A largely polar protein surface poses a chemical problem: its charged and hydrogen-bonding groups are already satisfied by water, and a binder has to compensate for the water it displaces. This site, on a helix-turn-helix type 11 domain-containing protein from Halobacteriales, mixes acidic, basic and nonpolar side chains across helices and strands.

The target sequence is: MPGRTPSTSTDDVLAIFEDNSDKCEPFTAPQIAKQLQTDIHRNTARNYLQDLESIGELRTKKVGSGRVWWRPCK

The starting binder is an antibody Fv: VH: EVQLVQSGGGLVQPGRSLRLSCTASGFTFSDSDMSWVRQAPGKGLEWVGFIRYKNNDYTTEYAASVKGRFTISRDDSKSIAYLQMNSLKTEDTAVYYCTRILAAFDYWGQGTLVTVSS VL: DVVMTQSPLSLPVTPGEPASISCRSSQSLVTPGGYTLLDWYLQKPGQSPQLLIYLVSRRFSGVPDRFSGSGSGTDFTLKISRVEAEDVGVYYCMQTTYNYPYTFGPGTKVDIK

Backbone model:
Amino acid sequence: MPGRTPSTSTDDVLAIFEDNSDKCEPFTAPQIAKQLQTDIHRNTARNYLQDLESIGELRTKKVGSGRVWWRPCK
Amino acid sequence: EVQLVQSGGGLVQPGRSLRLSCTASGFTFSDSDMSWVRQAPGKGLEWVGFIRYKNNDYTTEYAASVKGRFTISRDDSKSIAYLQMNSLKTEDTAVYYCTRILAAFDYWGQGTLVTVSS
Amino acid sequence: DVVMTQSPLSLPVTPGEPASISCRSSQSLVTPGGYTLLDWYLQKPGQSPQLLIYLVSRRFSGVPDRFSGSGSGTDFTLKISRVEAEDVGVYYCMQTTYNYPYTFGPGTKVDIK
């Protein structure tokens, strides 16, 4: 599909949220990086999460000094 | 149905101020980013700026041509986005559109004409 | 700023025939996460702009399937497989990358011969 580079990184991030779609569970960038079981840095995970938020796939919120992302429940 | 209803335009002299309003309905306004786009008579579209919703701390960005003169704000309790235009110039004459951002500029207001002329 | 160009600027068409509009950007529109932030809008005479296509090729809700988008990097195309009278207006491409400002192409006026 035009407009998309290799899907293994952002598709893998979305899969983490889709496995918990019933709960709409929020995650931080470090939590996502840890779950991906790859050598990606938390800053790279944050970039993917920001892209997904910007295109409407995820929502985000600042919580204390950190930030969480979650999939819209409906 | 998503609706964006605009008001507040008119004829003003250079150097004066004007505030445009954009009243939203049919969606959760407080969960959406909002943007302003303008179109000078007979010309193309020019992005003016945006305001993020509360989860992104209401941050704003502006085109260089309006930065420092225009301020975008919002009142989530009234579902209204605002464009405050100060120090208006004749080159600010345009139809001003408000628009919702969700991945793209998916819904647009009807447009409000601002004419800046001495 | 990211400069957007379009070709042609004026496109006279005959209903029932295909139309194609080119859009080019002065730099890549690809984000760190691999998305390409290129949208298409139509402004019909006397109306506000309306979203047609986002993320290069995704049709917005209610947009007929005769509209399709393609491209990559800096080179993009909007196609109308069979132009209808209601398709007249000015078509704009737009980039929304994180390198502000957001910018539009100059527009392509599609009109009936």

All structures and binding outcomes here are computed rather than measured. Binder residues carry H: for the heavy chain or L: for the light chain, and target residues have no prefix. Numbering is sequential along each chain and follows no antibody scheme. Each step is compared with the parent sequence, the best design up to that point.

## Step 1: L:V56F

L:V56, in CDR-L2, has no consistent contact with the target. What's the binding verdict on L:V56F?

Indifferent: no real change is predicted. Phenylalanine also finds no lasting partner, which probably explains why the extra bulk matters little. The parent sequence keeps valine.

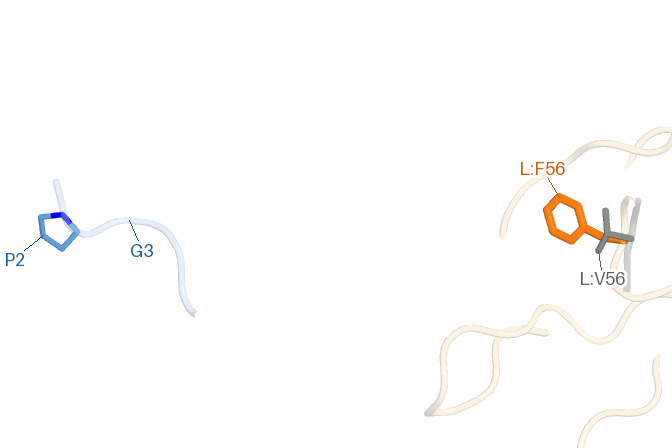
L:V56F is shown with the old side chain in gray, the new one in orange, and target residues P2 and G3 in blue. Dashes in these pictures mark polar contacts in a single prediction; the description keeps to bonds found in a majority of the models.

## Step 2: H:N55D

In CDR-H2, H:N55 rests against T60 and K61, hydrogen-bonds to the T60 backbone and uses its own backbone to bond to R67. Does H:N55D compromise binding?

It doesn't; predicted binding strengthens, and the edit enters the parent sequence. Aspartate forms a salt bridge with R59 and lies against K61 and W70. Nearby, H:Y53 gains contact with R59 and hydrogen bonds to E53 and the T60 backbone, while H:R52 and H:N56 lose their bonds to E53. A negative charge plausibly suits these basic strands, though the rearranged neighbors may contribute.

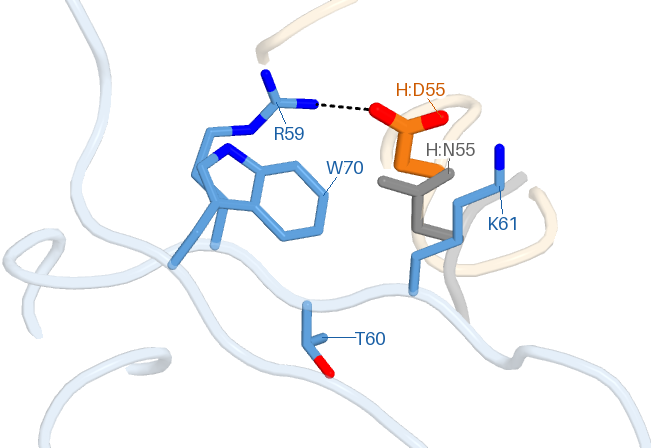
H:N55D is shown with target residues R59, T60, K61 and W70.

## Step 3: L:T31N

L:T31, in CDR-L1, touches the helix residue D51 and hydrogen-bonds to it. Does L:T31N hurt or help binding?

It hurts predicted binding badly, so threonine stays. The variant cannot be placed reliably on the target. Asparagine can also donate hydrogen bonds, but its different reach and shape may not suit D51.

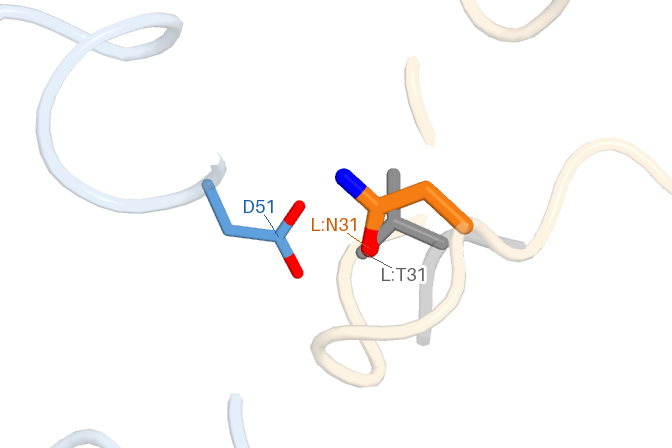
L:T31N is overlaid on the parent sequence's pose beside target residue D51.

## Step 4: L:Y98L

L:Y98, in CDR-L3, hydrogen-bonds to D51 and S54 and leans on S54. Would ordering L:Y98L give a better binder?

No, a far worse one is predicted, with no dependable binding geometry, and the edit is dropped. Leucine's side chain cannot make either hydrogen bond, a likely cause of the loss.

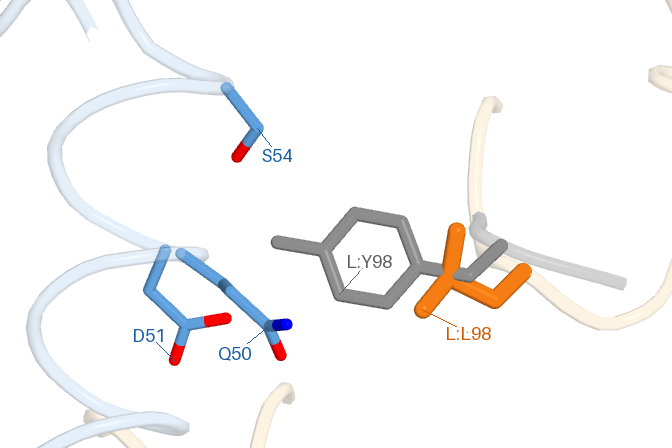
L:Y98L is shown with target residues Q50, D51 and S54.

## Step 5: L:L55D

L:L55, in CDR-L2, makes a nonpolar contact with the target's I55. Is binding preserved in the L:L55D variant?

No, predicted binding is greatly reduced and the complex becomes uncertain. Pressing a carboxylate against isoleucine would strip away water without supplying a polar partner, which may be the trouble. Leucine stays.

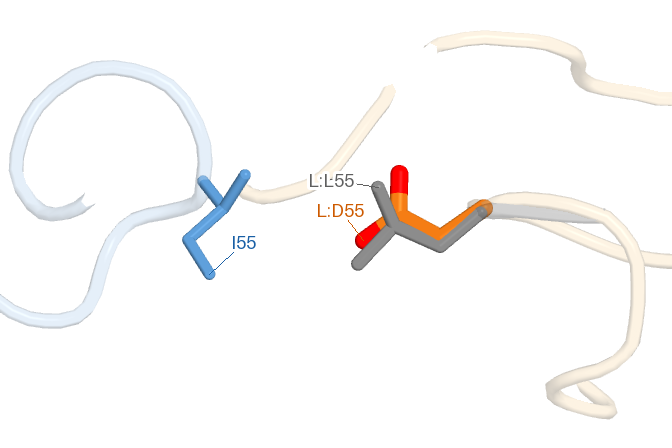
L:L55D is overlaid on the parent sequence's pose beside target residue I55.

## Step 6: L:Y35S

L:Y35, in CDR-L1, lies across T10, D51, L52 and I55. Would L:Y35S be worth keeping for binding?

No, computed binding declines steeply, and no trustworthy placement emerges. Serine is probably too small and polar to cover this patch, so the parent sequence is unchanged.

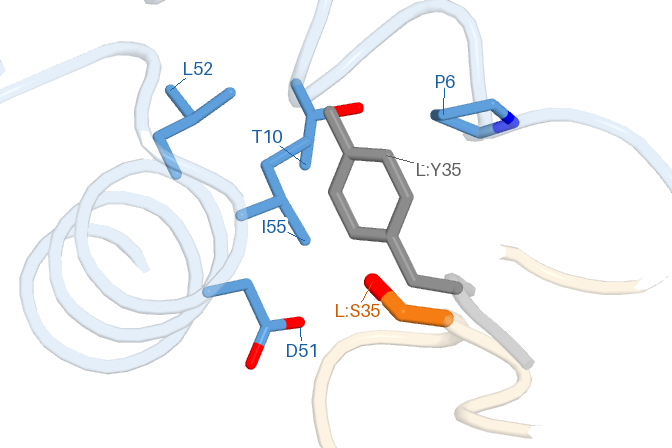
L:Y35S is overlaid on the parent sequence's pose with target residues P6, T10, D51, L52 and I55.

## Step 7: L:Y35L

L:Y35 therefore still covers T10, D51, L52 and I55. What's the verdict on L:Y35L?

Favorable: stronger binding is predicted, and the edit is carried forward. Leucine touches D51 and I55, and its backbone hydrogen-bonds to D51. Another backbone bond to D51 passes from L:G33 to L:G34, and L:Y98 gains a bond to the Q50 backbone. Close packing lapses between H:D55 and K61 and between L:T31 and D51. Unlike serine, leucine may keep enough nonpolar bulk while letting the loop settle around D51.

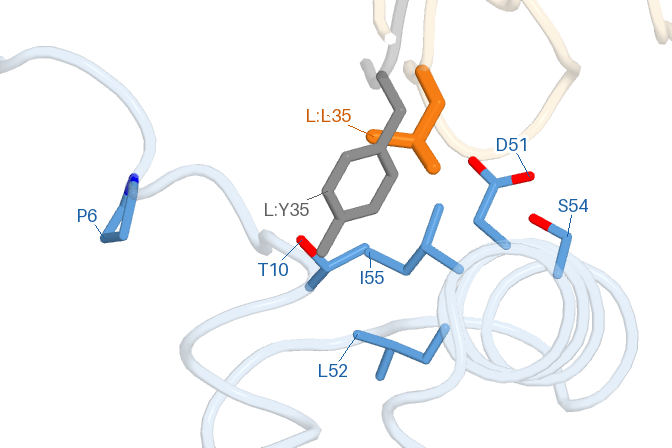
L:Y35L is shown with target residues P6, T10, D51, L52, S54 and I55.

## Step 8: L:G33F

L:G33, in CDR-L1, only grazes T10, N47, Y48 and D51. Does L:G33F compromise binding?

Yes, predicted binding is severely compromised, and glycine stays. With no reliable structure to inspect, the likely explanations are that the ring has no room or that the loop needs glycine's backbone freedom.

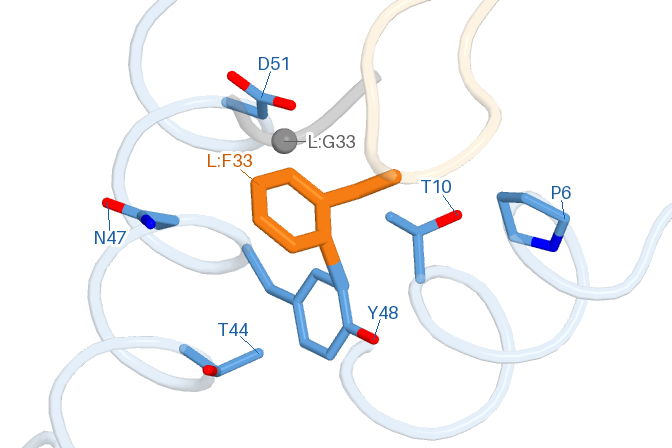
L:G33F is shown with target residues P6, T10, T44, N47, Y48 and D51.

## Step 9: H:D31R

H:D31, in CDR-H1, sits against R59 and forms a salt bridge with it. Does H:D31R hurt or help?

It hurts modelled binding greatly and is discarded. Arginine still touches R59, but now puts two positive charges together. H:Y53 loses its contacts with E53, R59 and T60, although H:R52 regains its salt bridge with E53. Repulsion probably unsettles this whole patch.

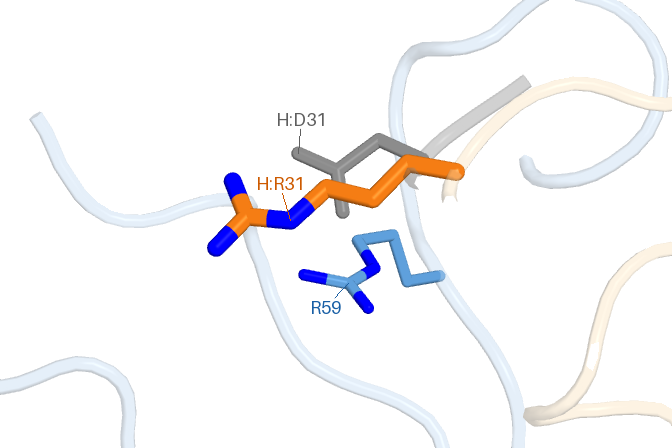
H:D31R is shown with target residue R59.

## Step 10: L:T31I

L:T31 still hydrogen-bonds to D51. Would L:T31I make a better binder than the parent sequence?

No, the prediction is far worse, with no clear placement, so threonine remains. Isoleucine keeps the branched shape but lacks the hydroxyl. Together with the asparagine result, this suggests that D51 needs a precisely placed donor.

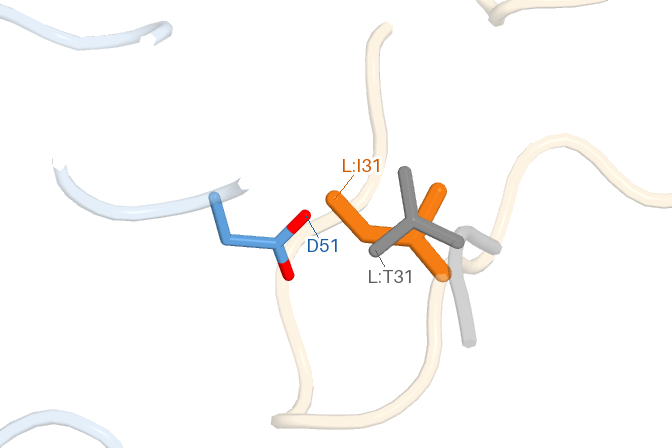
L:T31I is overlaid on the parent sequence's pose beside target residue D51.

## Step 11: H:Y53V

H:Y53, in CDR-H2, rests on E53 and R59 and hydrogen-bonds to E53 and the T60 backbone. Is binding preserved with H:Y53V?

No, it is predicted to fall sharply, leaving the geometry in doubt. Valine probably lacks both the reach and the polar group to link helix and strand. Tyrosine is retained.

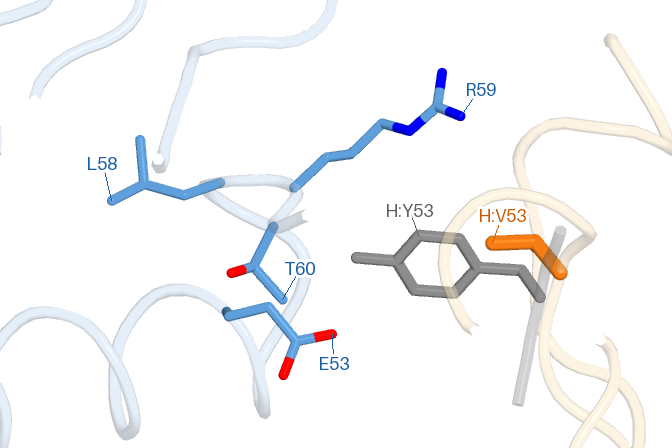
H:Y53V is shown with target residues E53, L58, R59 and T60.

## Step 12: H:I101R

H:I101, in CDR-H3, makes no persistent target contact. If H:I101R were adopted, would it be worth keeping?

Yes, predicted binding improves, and the edit joins the parent sequence. Arginine only brushes S54, while L:T31 again fits closely against D51 and L:Y98 gains a hydrogen bond to the D51 backbone. Arginine's own contact does not explain the gain, which may be indirect.

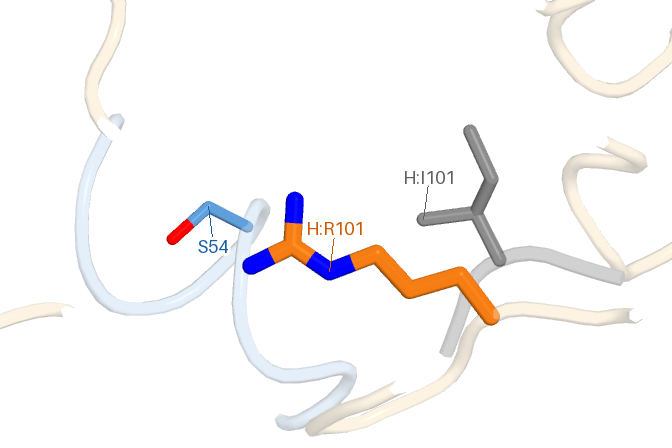
H:I101R is shown with target residue S54.

## Step 13: L:G33P

L:G33 remains in light contact with T10, N47, Y48 and D51. What's the binding verdict on L:G33P?

Unfavorable: much weaker binding is predicted, with no convincing arrangement of the complex. Proline restricts the backbone and removes its NH, which may distort the loop beside D51. Glycine stays.

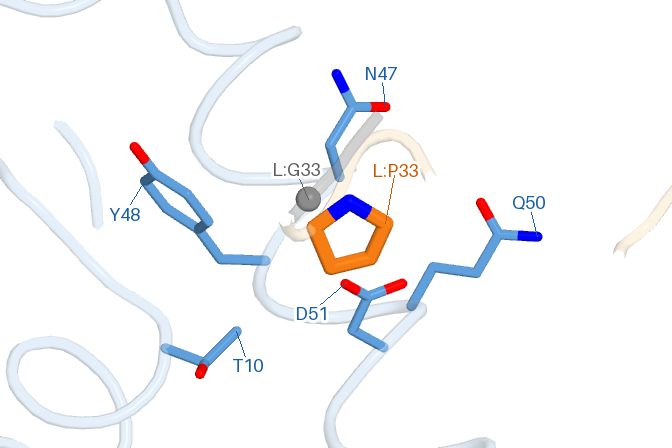
L:G33P is overlaid on the parent sequence's pose with target residues T10, N47, Y48, Q50 and D51.

## Step 14: L:L35I

L:L35 touches D51 and I55 and bonds to D51 through its backbone. Does L:L35I compromise binding?

No, predicted binding is intact but no better, so leucine remains. Isoleucine keeps the D51 packing without the backbone bond or the I55 contact. Similar size and nonpolar character may suffice, though the contacts do not explain why those losses cost so little.

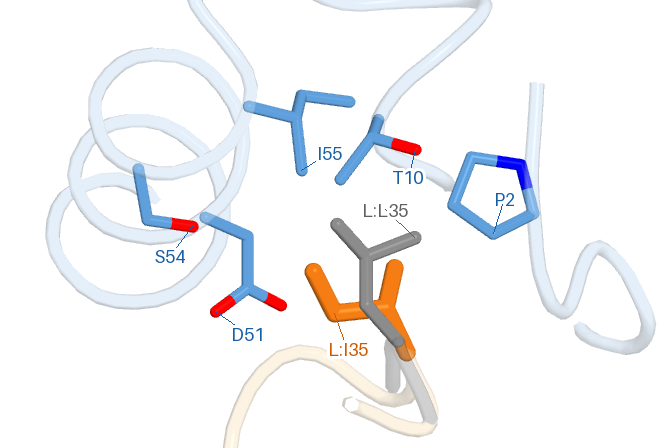
L:L35I is shown with target residues P2, T10, D51, S54 and I55.

## Step 15: H:A103V

H:A103, in CDR-H3, nestles against I55. Does H:A103V hurt or help?

Neither, by the prediction, and alanine is kept. Valine makes only glancing contact with I55, while H:R101 gains a hydrogen bond to the S54 backbone. The two changes may offset each other.

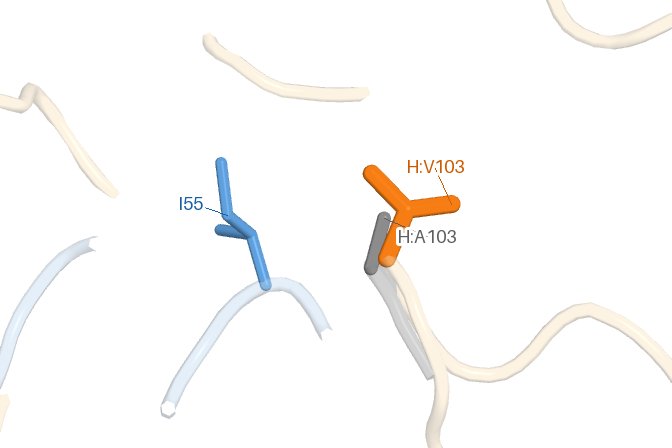
H:A103V is shown with target residue I55.

## Step 16: L:Y98Q

L:Y98 now lies against Q50 and S54, with hydrogen bonds to D51, S54 and the backbones of Q50 and D51. Would ordering L:Y98Q give a better binder?

No, a worse one is predicted, so tyrosine stays. Glutamine holds no lasting target contact. Since leucine also loses ground here, the position probably needs the rigid ring and the hydroxyl together.

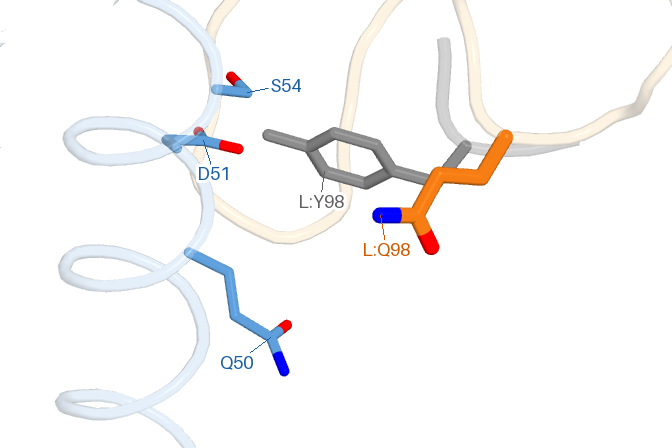
L:Y98Q is shown with target residues Q50, D51 and S54.

## Step 17: L:G33L

L:G33 skims T10, N47, Y48 and D51. Is binding preserved in the L:G33L variant?

No, computed binding is much reduced, the placement is unreliable, and the edit is dropped. Leucine is neither aromatic nor constrained like proline, which points to a need for glycine's small size or flexibility.

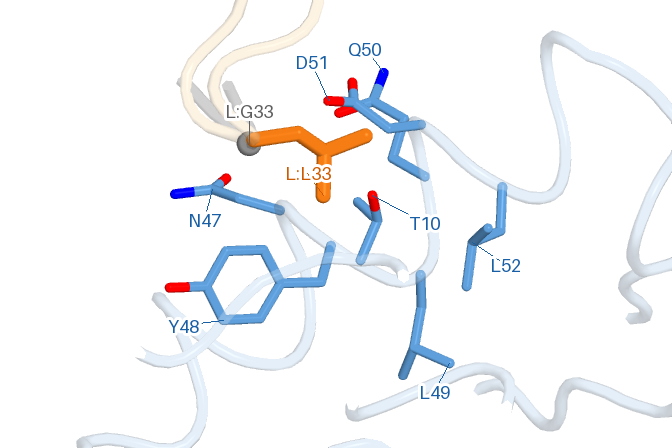
L:G33L is overlaid on the parent sequence's pose with target residues T10 and N47 through L52.

## Step 18: L:G33K

L:G33 has the same faint contacts with T10, N47, Y48 and D51. Would L:G33K be worth keeping?

No, predicted binding declines steeply. Lysine forms a salt bridge with D51, lies against Y48 and D51, and bonds to T10 through its backbone, but the binder shifts. H:D55 loses W70, H:N56 loses T60, and H:R52 approaches the like-charged R59. In return, H:D31 meets W70, H:R52 bonds to the E53 backbone, and H:D33 moves away from the like-charged E53. Making room for a side chain here seems to cost more than the new contacts repay.

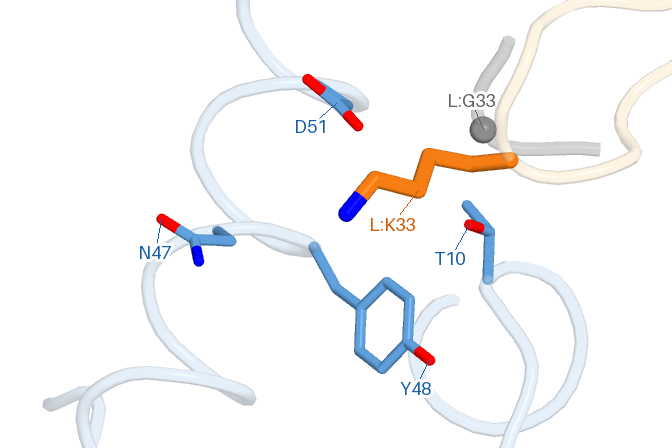
L:G33K is shown with target residues T10, N47, Y48 and D51, with the earlier binder overlaid on the new pose.

## What the predictions favor

The best design is H:N55D/H:I101R/L:Y35L. It is predicted to bind far better than the start, with moderate confidence in the modelled interface.

Its sequence is: VH: EVQLVQSGGGLVQPGRSLRLSCTASGFTFSDSDMSWVRQAPGKGLEWVGFIRYKDNDYTTEYAASVKGRFTISRDDSKSIAYLQMNSLKTEDTAVYYCTRRLAAFDYWGQGTLVTVSS VL: DVVMTQSPLSLPVTPGEPASISCRSSQSLVTPGGLTLLDWYLQKPGQSPQLLIYLVSRRFSGVPDRFSGSGSGTDFTLKISRVEAEDVGVYYCMQTTYNYPYTFGPGTKVDIK

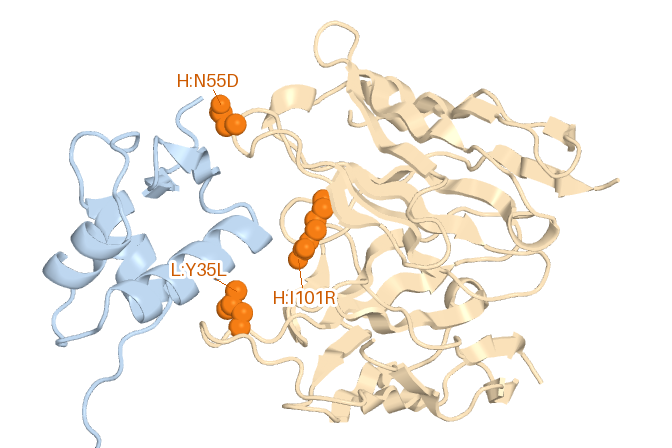
The final complex is shown with the target in pale blue, the binder in pale orange, and the side chains of H:N55D/H:I101R/L:Y35L as orange spheres.

Along the target's helix, the predictions favor precise hydrogen bonding around D51 and S54, supplied by the hydroxyls of L:T31 and L:Y98 and by the CDR-L1 backbone, with glycine at L:33. Near I55 they favor nonpolar side chains: leucine at L:55, leucine or isoleucine at L:35, and alanine or valine at H:103. Arginine is preferred to isoleucine at H:101, for reasons that remain unclear.

Toward the basic strands, they favor aspartate at H:31 to pair with R59, and tyrosine at H:53 to link E53, R59 and T60. Aspartate is also preferred at H:55, although in the final model it rests on W70 without its earlier salt bridge.

The predictions argue against replacing L:G33, removing the hydroxyl-bearing residues at L:31, L:98 or H:53, putting aspartate at L:55 or serine at L:35, and facing R59 with a positive charge at H:31.